# Editing a nanobody against a phage SprT-like protein

The target, SprT-like from an uncultured Caudovirales phage: MNEEPQAESKEQPLTFKDFRPDSLVFMGRNISVSFIEEGPWGSNVYGDFYAKEQRIRVLEGLTPIEEMDTFLHEVIHMVMFYMHIMMGQVDEEMITHRLATGLSSVLVENPHVAEYIAVISTTSTTELTNE

The starting nanobody (both chains are numbered sequentially): QVQLVESGGGLVQAGGSLRLACIASGRTSSIRATAWFRQAPGKEREFVAAIIGLLEKIYYGESVKGRFTISRDNAKNTVYLQMNRLKPEDTAVYFCAALVNVPPEGTYFPDFEFWGQGTQVTVSS

Predicted starting complex, target first:
């Protein structure tokens, strides 16, 4: 579900944050995504996935790479939950297949998530190579 | 690799309306943001409106907020600017611009990479 467009002044520069997802679809479920200033967690936790409410939250203020890392971390939790990838499985090939299928499905069903990842990847590459 | 062409400018009475179109060609799938700017004679280029990414986040300049609406038709690779309740102060050359590479520190909207030729809008009092 798209957030209603909100006109903002030109004083906010365009950054990778403008490409942040506000939701994604996985296996028919609409998962909300938000970037929050304070989590309900302790100081060493940067995000969560909560299946009962179908939501992902990521802490604000991270570098672009760390934000993407955290977001993907929570997406992986979501995939593992819905595709029943359980602790104690020793079949690496089965785990790999299920995780690969789940991640591929996230990207195929959510082009805006793929765009967000692409923007951060290009931004980080440009910064590393020069200016 | 991205070409932009504006159309829809012209002469209109104050209080009237115009719709500008920005038609993109080339590597249009690489466009991350499309924006409208305007420049009156002797003035610096002014940000008007932008539509960002597949989520279509929208920003407006303060002087046009509530009067102008930006929208996108992906099937036609076209971004529109609907301009209502036009004032003489809106008289300017309107430029369409596109951003492909998003810099890490961000960019203010005047620093877009690809530009159209501009279309004249004249609002008579």
């Amino acid at each position: 579900m798209n957030e209603e467009p909100q006109a903002e002044s030109k004083e906010q520069p365009l950054t990778f944050k403008d490409f942040r997802p506000d939701s994604l679809v996985f296996m028919g479920r609409n998962i909300s995504v938000s970037f929050i200033e304070e989590g309900p967690w302790g100081s060493n936790v940067y995000g969560d996935f909560y299946a009962k409410e179908q939501r992902i939250r990521v802490l604000e203020g991270l570098t672009p790479i760390e934000e993407m890392d955290t977001f993907l971390h929570e997406v992986i939790h979501m995939v593992m939950f819905y595709m029943h990838i359980m602790m104690g499985q020793v079949d690496e090939e089965m785990i790999t297949h299920r995780l690969a299928t789940g991640l591929s499905s996230v990207l195929v069903e959510n082009p805006h998530v793929a765009e967000y990842i692409a923007v951060i990847s290009t931004t980080s590459t440009t910064e590393l190579t020069n200016e | 690799q991205v070409q932009l062409v504006e159309s829809g400018g012209g002469l209109v009475q104050a209080g009237g309306s115009l719709r500008l179109a920005c038609i993109a060609s080339g590597r249009t799938s690489s466009i991350r943001a499309t924006a409208w700017f305007r420049q009156a004679p002797g003035k610096e280029r002014e940000f008007v409106a932008a539509i960002i990414g597949l989520l279509e986040k929208i920003y407006y300049g303060e002087s046009v907020k509530g009067r102008f609406t930006i929208s996108r038709d992906n099937a036609k690779n076209t971004v529109y600017l609907q301009m209502n309740r036009l004032k003489p102060e809106d008289t300017a050359v309107y430029f369409c611009a596109a951003l492909v590479n998003v810099p890490p520190e961000g960019t203010y909207f005047p620093d877009f990479e690809f530009w159209g030729q501009g279309t004249q809008v004249t609002v008579s009092s």

All structures and outcomes here are computed rather than measured, so real binding may differ.

## 1. What does Lys57Arg do?

Lys57, in the binder's CDR2 loop, hydrogen-bonds to the backbone of target Lys17 and Asp18.

Prediction: The calculation has no clear preference, so the starting design remains the running best. Arg57 bonds to the backbone of target Asp18 and Arg20 instead, apparently an even trade.

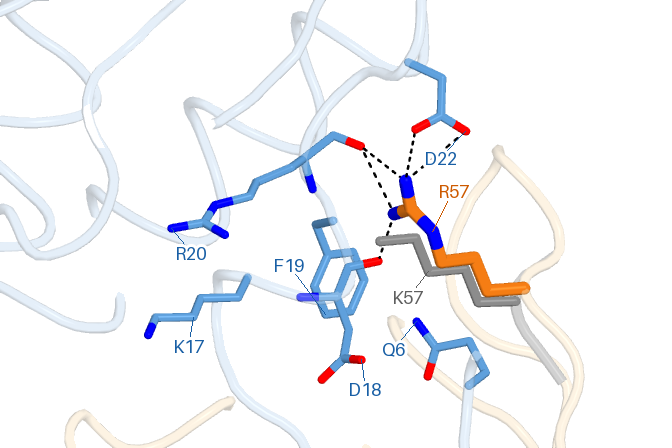
Lys57Arg, with the old side chain gray, the new one orange, and target residues including Lys17, Asp18 and Arg20 blue. Here and below, any dashes link polar atoms that lie close in one sampled model; the discussion ignores those that don't recur across predictions.

## 2. How do Ile58Val and Pro104Arg fare?

Ile58 in CDR2 grazes target Ala7 and Glu8. Pro104 in CDR3 rests against the target's helical Thr123 and Glu127.

Prediction: Binding is about as likely as before, by the model, and neither edit is kept. Val58 makes no lasting contact, while Arg104 retains only Thr123. Its positive charge forms no salt bridge with Glu127.

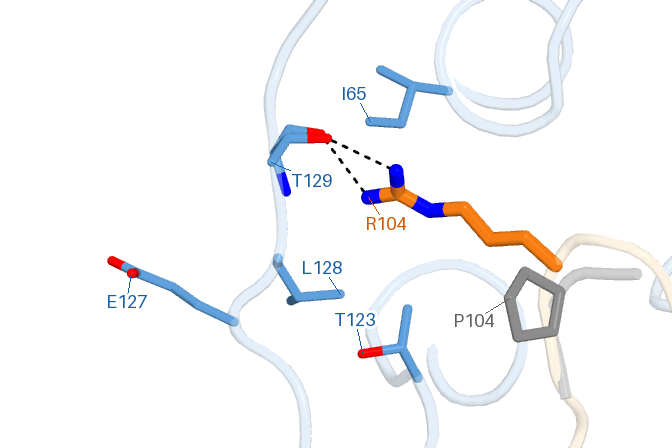
Pro104Arg beside target Thr123 and Glu127.

## 3. What about Lys57Arg with Pro110Glu?

Binder Lys57 holds the target backbone at Lys17 and Asp18, while Pro110 in CDR3 has no regular partner.

Prediction: This candidate is predicted to bind better and becomes the running best. Arg57 again bonds to the backbone of target Asp18 and Arg20, and Glu110 brushes target Lys10. Since Lys57Arg alone was neutral, Glu110 probably makes the difference, alone or with Arg57, perhaps through charge attraction.

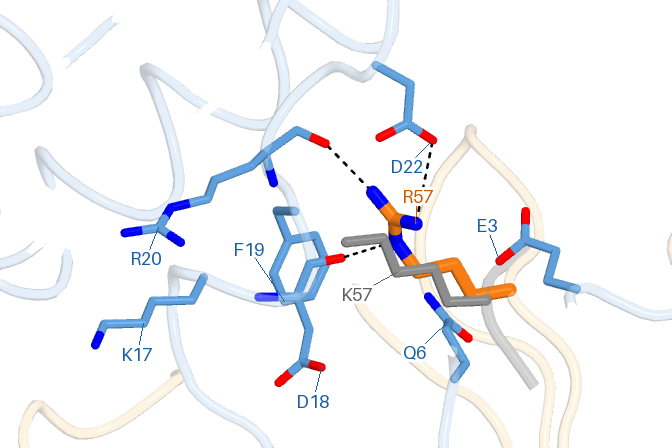
Lys57Arg near target Asp18, Arg20 and Asp22.

## 4. What happens with Tyr59Arg?

In the running best, Tyr59 in CDR2 lies against target Gln6.

Prediction: The calculation favors the edit, and Arg59 joins Arg57 and Glu110 in the running best. It forms a salt bridge with target Asp18 and a hydrogen bond to the backbone of target Gln12. A long, positive side chain seems well suited to linking the acidic helix residue and the neighboring loop.

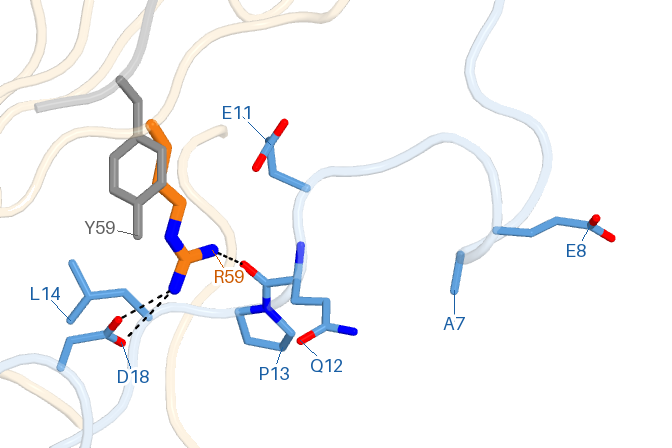
Tyr59Arg with target Glu11, Gln12 and Asp18.

## 5. Where do Arg59Tyr and Glu110Leu lead?

Binder Arg59 links target Gln12 and Asp18, and binder Glu110 now has a salt bridge to target Lys10.

Prediction: The pair is disfavored by the calculation and dropped. Tyr59 only skims the target, Leu110 loses contact, and the binder shifts. A salt bridge between binder Arg57 and target Asp22 also goes. Together, these losses suggest that charge pairs help position the nanobody.

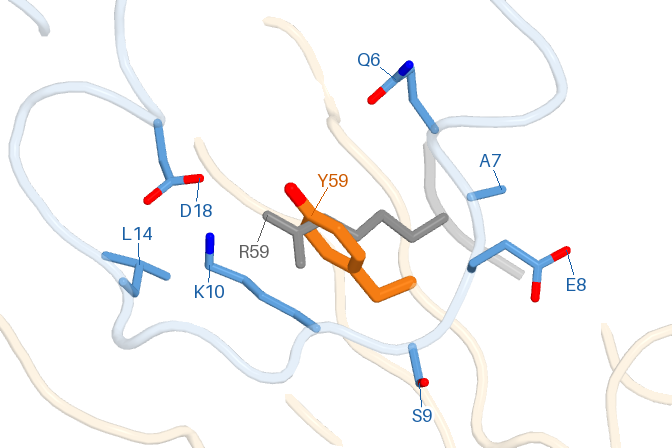
Arg59Tyr among target Gln6, Ser9, Lys10 and Asp18.

## 6. What comes of Arg32Val and Thr107Asn?

Arg32 in CDR1 lies against target Phe19 and Val119 and forms a salt bridge with Glu115. Thr107 in CDR3 shares a backbone-to-backbone hydrogen bond with target Leu14.

Prediction: By the model, this candidate is less likely to bind, so the running best stands. Asn107 keeps the backbone bond, but Val32 reaches only Phe19. Losing arginine's length and charge is the likelier cause, though neither edit is tested alone.

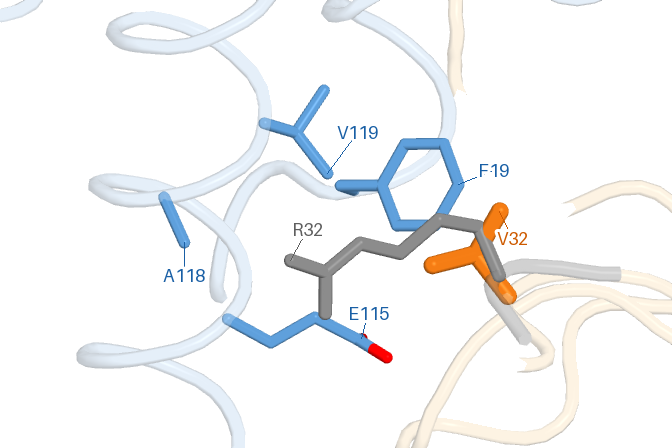
Arg32Val facing target Phe19, Glu115 and Val119.

## 7. How does Arg57Ala compare?

Binder Arg57 bonds to the backbone of target Asp18 and Arg20 and pairs with Asp22.

Prediction: The alanine version is predicted to bind worse and is set aside. Ala57 makes no stable contact. With lysine and arginine faring alike earlier, the position appears to need a long, positive hydrogen-bond donor.

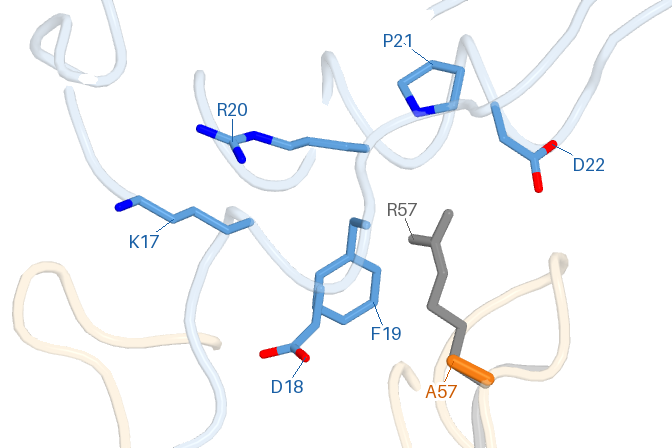
Arg57Ala opposite target Asp18, Arg20 and Asp22.

## 8. What do Arg32Tyr and Leu54Asn change?

Both binder residues meet target Glu115, Arg32 through its salt bridge and CDR2's Leu54 through a backbone hydrogen bond. Leu54 also nestles against target Pro111 and His112.

Prediction: Binding is far less likely, by the model, and both edits are discarded. The binder cannot be placed reliably, so there are no new contacts to interpret. Removing a charge and a hydrophobic side chain from the same helix contact may be too disruptive.

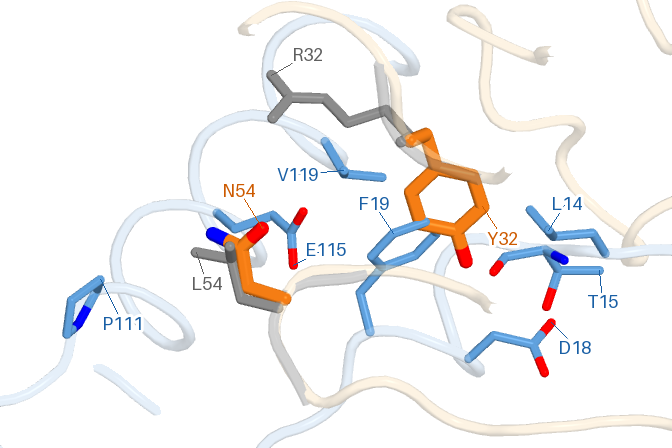
Arg32Tyr and Leu54Asn overlaid on the earlier design's pose, near target Phe19, Pro111 and Glu115.

## 9. What is the effect of Leu54Trp and Phe112Leu?

Binder Leu54 sits against target Pro111, His112 and Glu115. The binder's Phe112, in CDR3, lightly contacts target Leu14.

Prediction: The calculation disfavors this candidate, leaving the running best unchanged. Trp54 keeps Pro111, His112 and the backbone bond but no longer packs against Glu115, and Leu112 loses Leu14. Tryptophan's bulk may fit the helix less neatly, although either edit could be responsible.

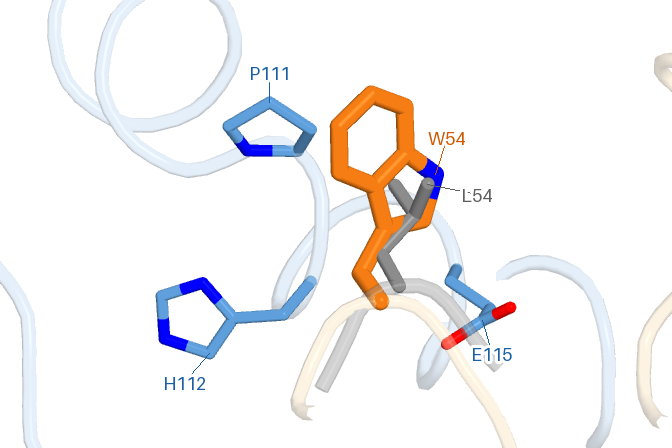
Leu54Trp against target Pro111, His112 and Glu115.

## 10. What follows from Thr107Val?

Binder Thr107 pairs its backbone with that of target Leu14. Valine replaces its hydroxyl with a methyl group.

Prediction: Modelled binding is essentially unchanged, and threonine stays. Val107 preserves the backbone bond, which suggests that the hydroxyl contributes little.

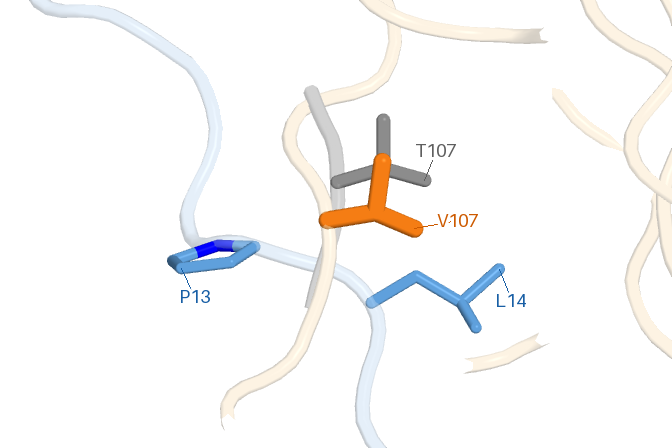
Thr107Val alongside target Pro13 and Leu14.

## 11. How do Leu99Trp and Pro103Thr play out?

In CDR3, Leu99 presses against target Leu14, and Pro103 just reaches target Thr123.

Prediction: The pair is predicted to bind far worse and is not kept. Trp99 still meets Leu14, Thr103 has no consistent contact, and binder Glu110 loses its bridge to target Lys10. These changes hardly explain so large a drop; added bulk or the missing proline might reshape CDR3.

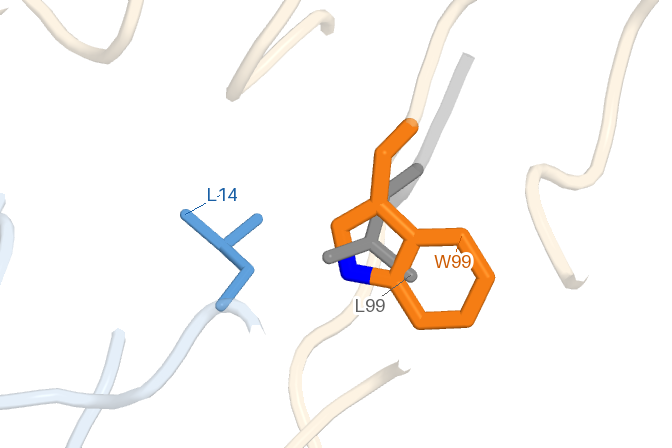
Leu99Trp next to target Leu14.

## 12. What about Leu55Met?

Leu55 in CDR2 leans on target His112.

Prediction: This candidate is about equally likely to bind, by the model, so leucine remains. Met55 keeps His112 and adds target Pro21 and Asp22, while binder Glu110 loses its salt bridge. The gain and loss may cancel.

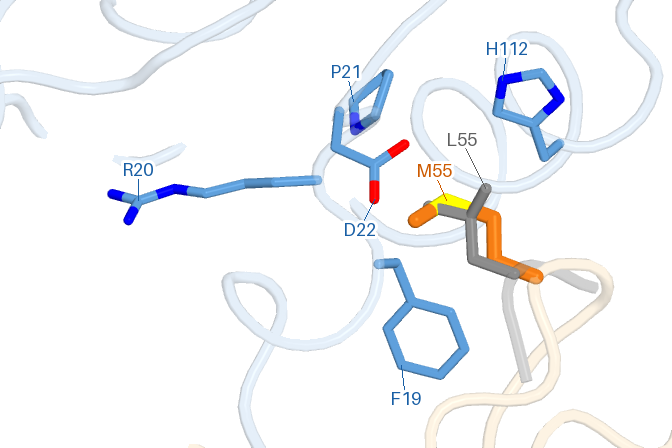
Leu55Met with target Pro21, Asp22 and His112.

## 13. What do Pro104Met and Gly106Asp do?

In CDR3, Pro104 contacts target Thr123, Thr126 and Glu127, and Gly106 grazes target Leu14 and Thr15.

Prediction: Strongly disfavored by the calculation, these edits go no further. Met104 touches target Pro64 and Thr123, and Asp106 meets target Pro13. However, target Leu14 loses its backbone bond to binder Thr107 and its contact with binder Val102. Position 104 tolerated arginine earlier, so the loss of glycine's flexibility is a plausible but unproven cause.

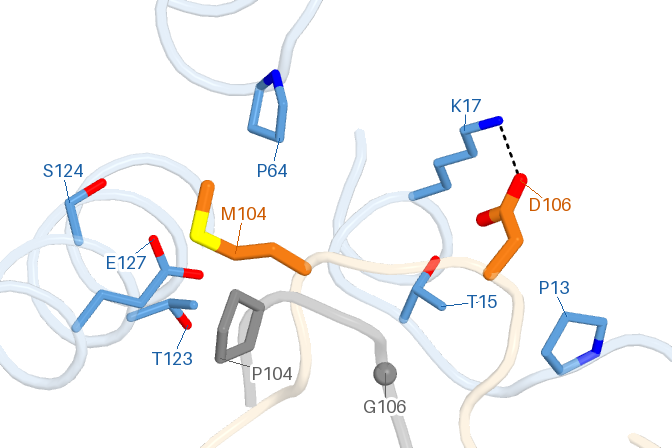
Pro104Met and Gly106Asp near target Pro13, Pro64 and Thr123.

## 14. How do Gly53Arg and Thr107Ser compare?

Gly53 in CDR2 makes faint contact with target Phe19 and Glu115, while binder Thr107 holds the backbone of target Leu14.

Prediction: The model makes binding much less likely, and the running best holds. Arg53 gains a salt bridge to Glu115, and Ser107 adds a hydrogen bond to Leu14. Yet the binder shifts, its Leu54 losing the bond to Glu115 and its Val102 leaving Leu14. There may be too little room for arginine at position 53, though that edit is not isolated.

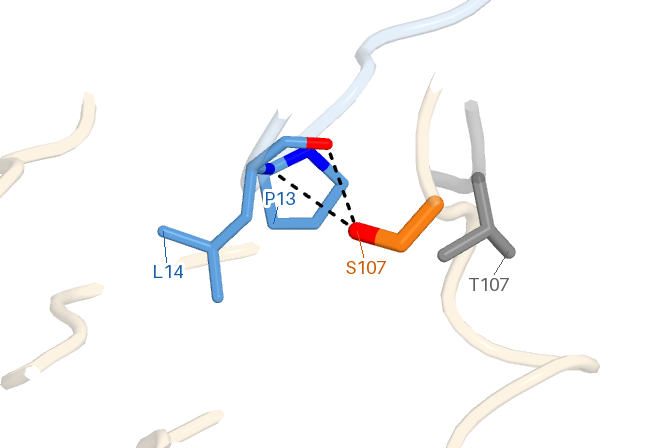
Thr107Ser beside target Pro13 and Leu14.

## 15. What happens with Pro104Val and Tyr108Lys?

Binder Pro104 rests on target Thr123, Thr126 and Glu127. Tyr108, also in CDR3, lies against target Lys10 and Pro13.

Prediction: This candidate is predicted to bind worse and is not adopted. Val104 trades Thr126 for target Pro64, Lys108 finds no steady partner, and the binder shifts, its Phe109 leaving target Glu11 and Leu14. Replacing an aromatic ring with a positive charge near target Lys10 may contribute.

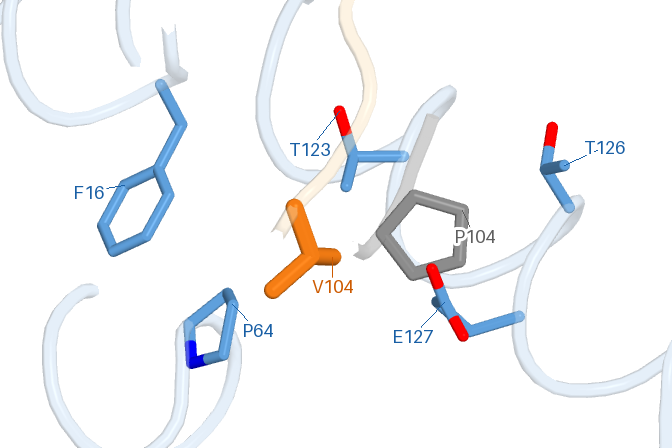
Pro104Val among target Pro64, Thr123, Thr126 and Glu127.

## What does this target want from a binder?

The overall best is candidate 4, which carries Lys57Arg, Tyr59Arg and Pro110Glu. It is predicted to bind far better than the starting design, with moderate confidence in the modelled interface.

Its sequence: QVQLVESGGGLVQAGGSLRLACIASGRTSSIRATAWFRQAPGKEREFVAAIIGLLERIRYGESVKGRFTISRDNAKNTVYLQMNRLKPEDTAVYFCAALVNVPPEGTYFEDFEFWGQGTQVTVSS

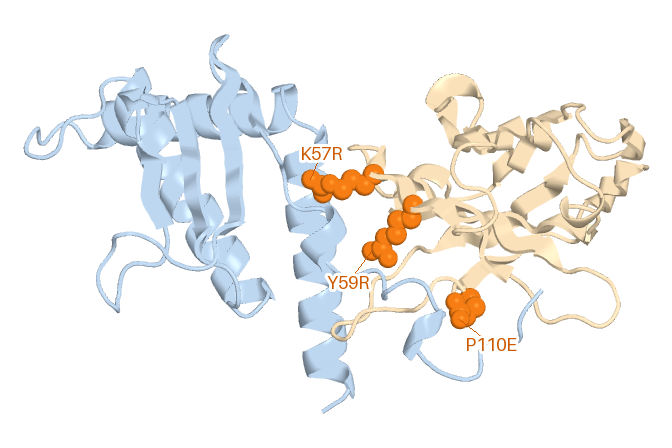
The final complex, with the target pale blue, the binder pale orange, and the Lys57Arg, Tyr59Arg and Pro110Glu side chains as orange spheres.

The predictions favor complementary charges: binder Arg59 for target Asp18, Glu110 for target Lys10, and Arg32 for target Glu115. Binder position 57 calls for a long, positive side chain that reaches the target backbone around Asp18.

They also favor keeping the hydrophobic contacts. Binder Ile52, Leu99, Val102 and Phe109 gather around target Leu14, with Ile52 and Val102 also covering Phe19. Binder Leu54 fits the target helix at Pro111 and His112, and Tyr108 covers target Pro13. Binder position 107 bonds through its backbone and accepts threonine or valine, while position 55 accepts leucine or methionine.

The predictions argue against trimming position 57 to alanine. On the less certain evidence of paired edits, they also discourage removing the other charges, adding bulk at 54 or 99, and replacing Gly53, Pro103 or Gly106, which may set the shape of the binder's loops.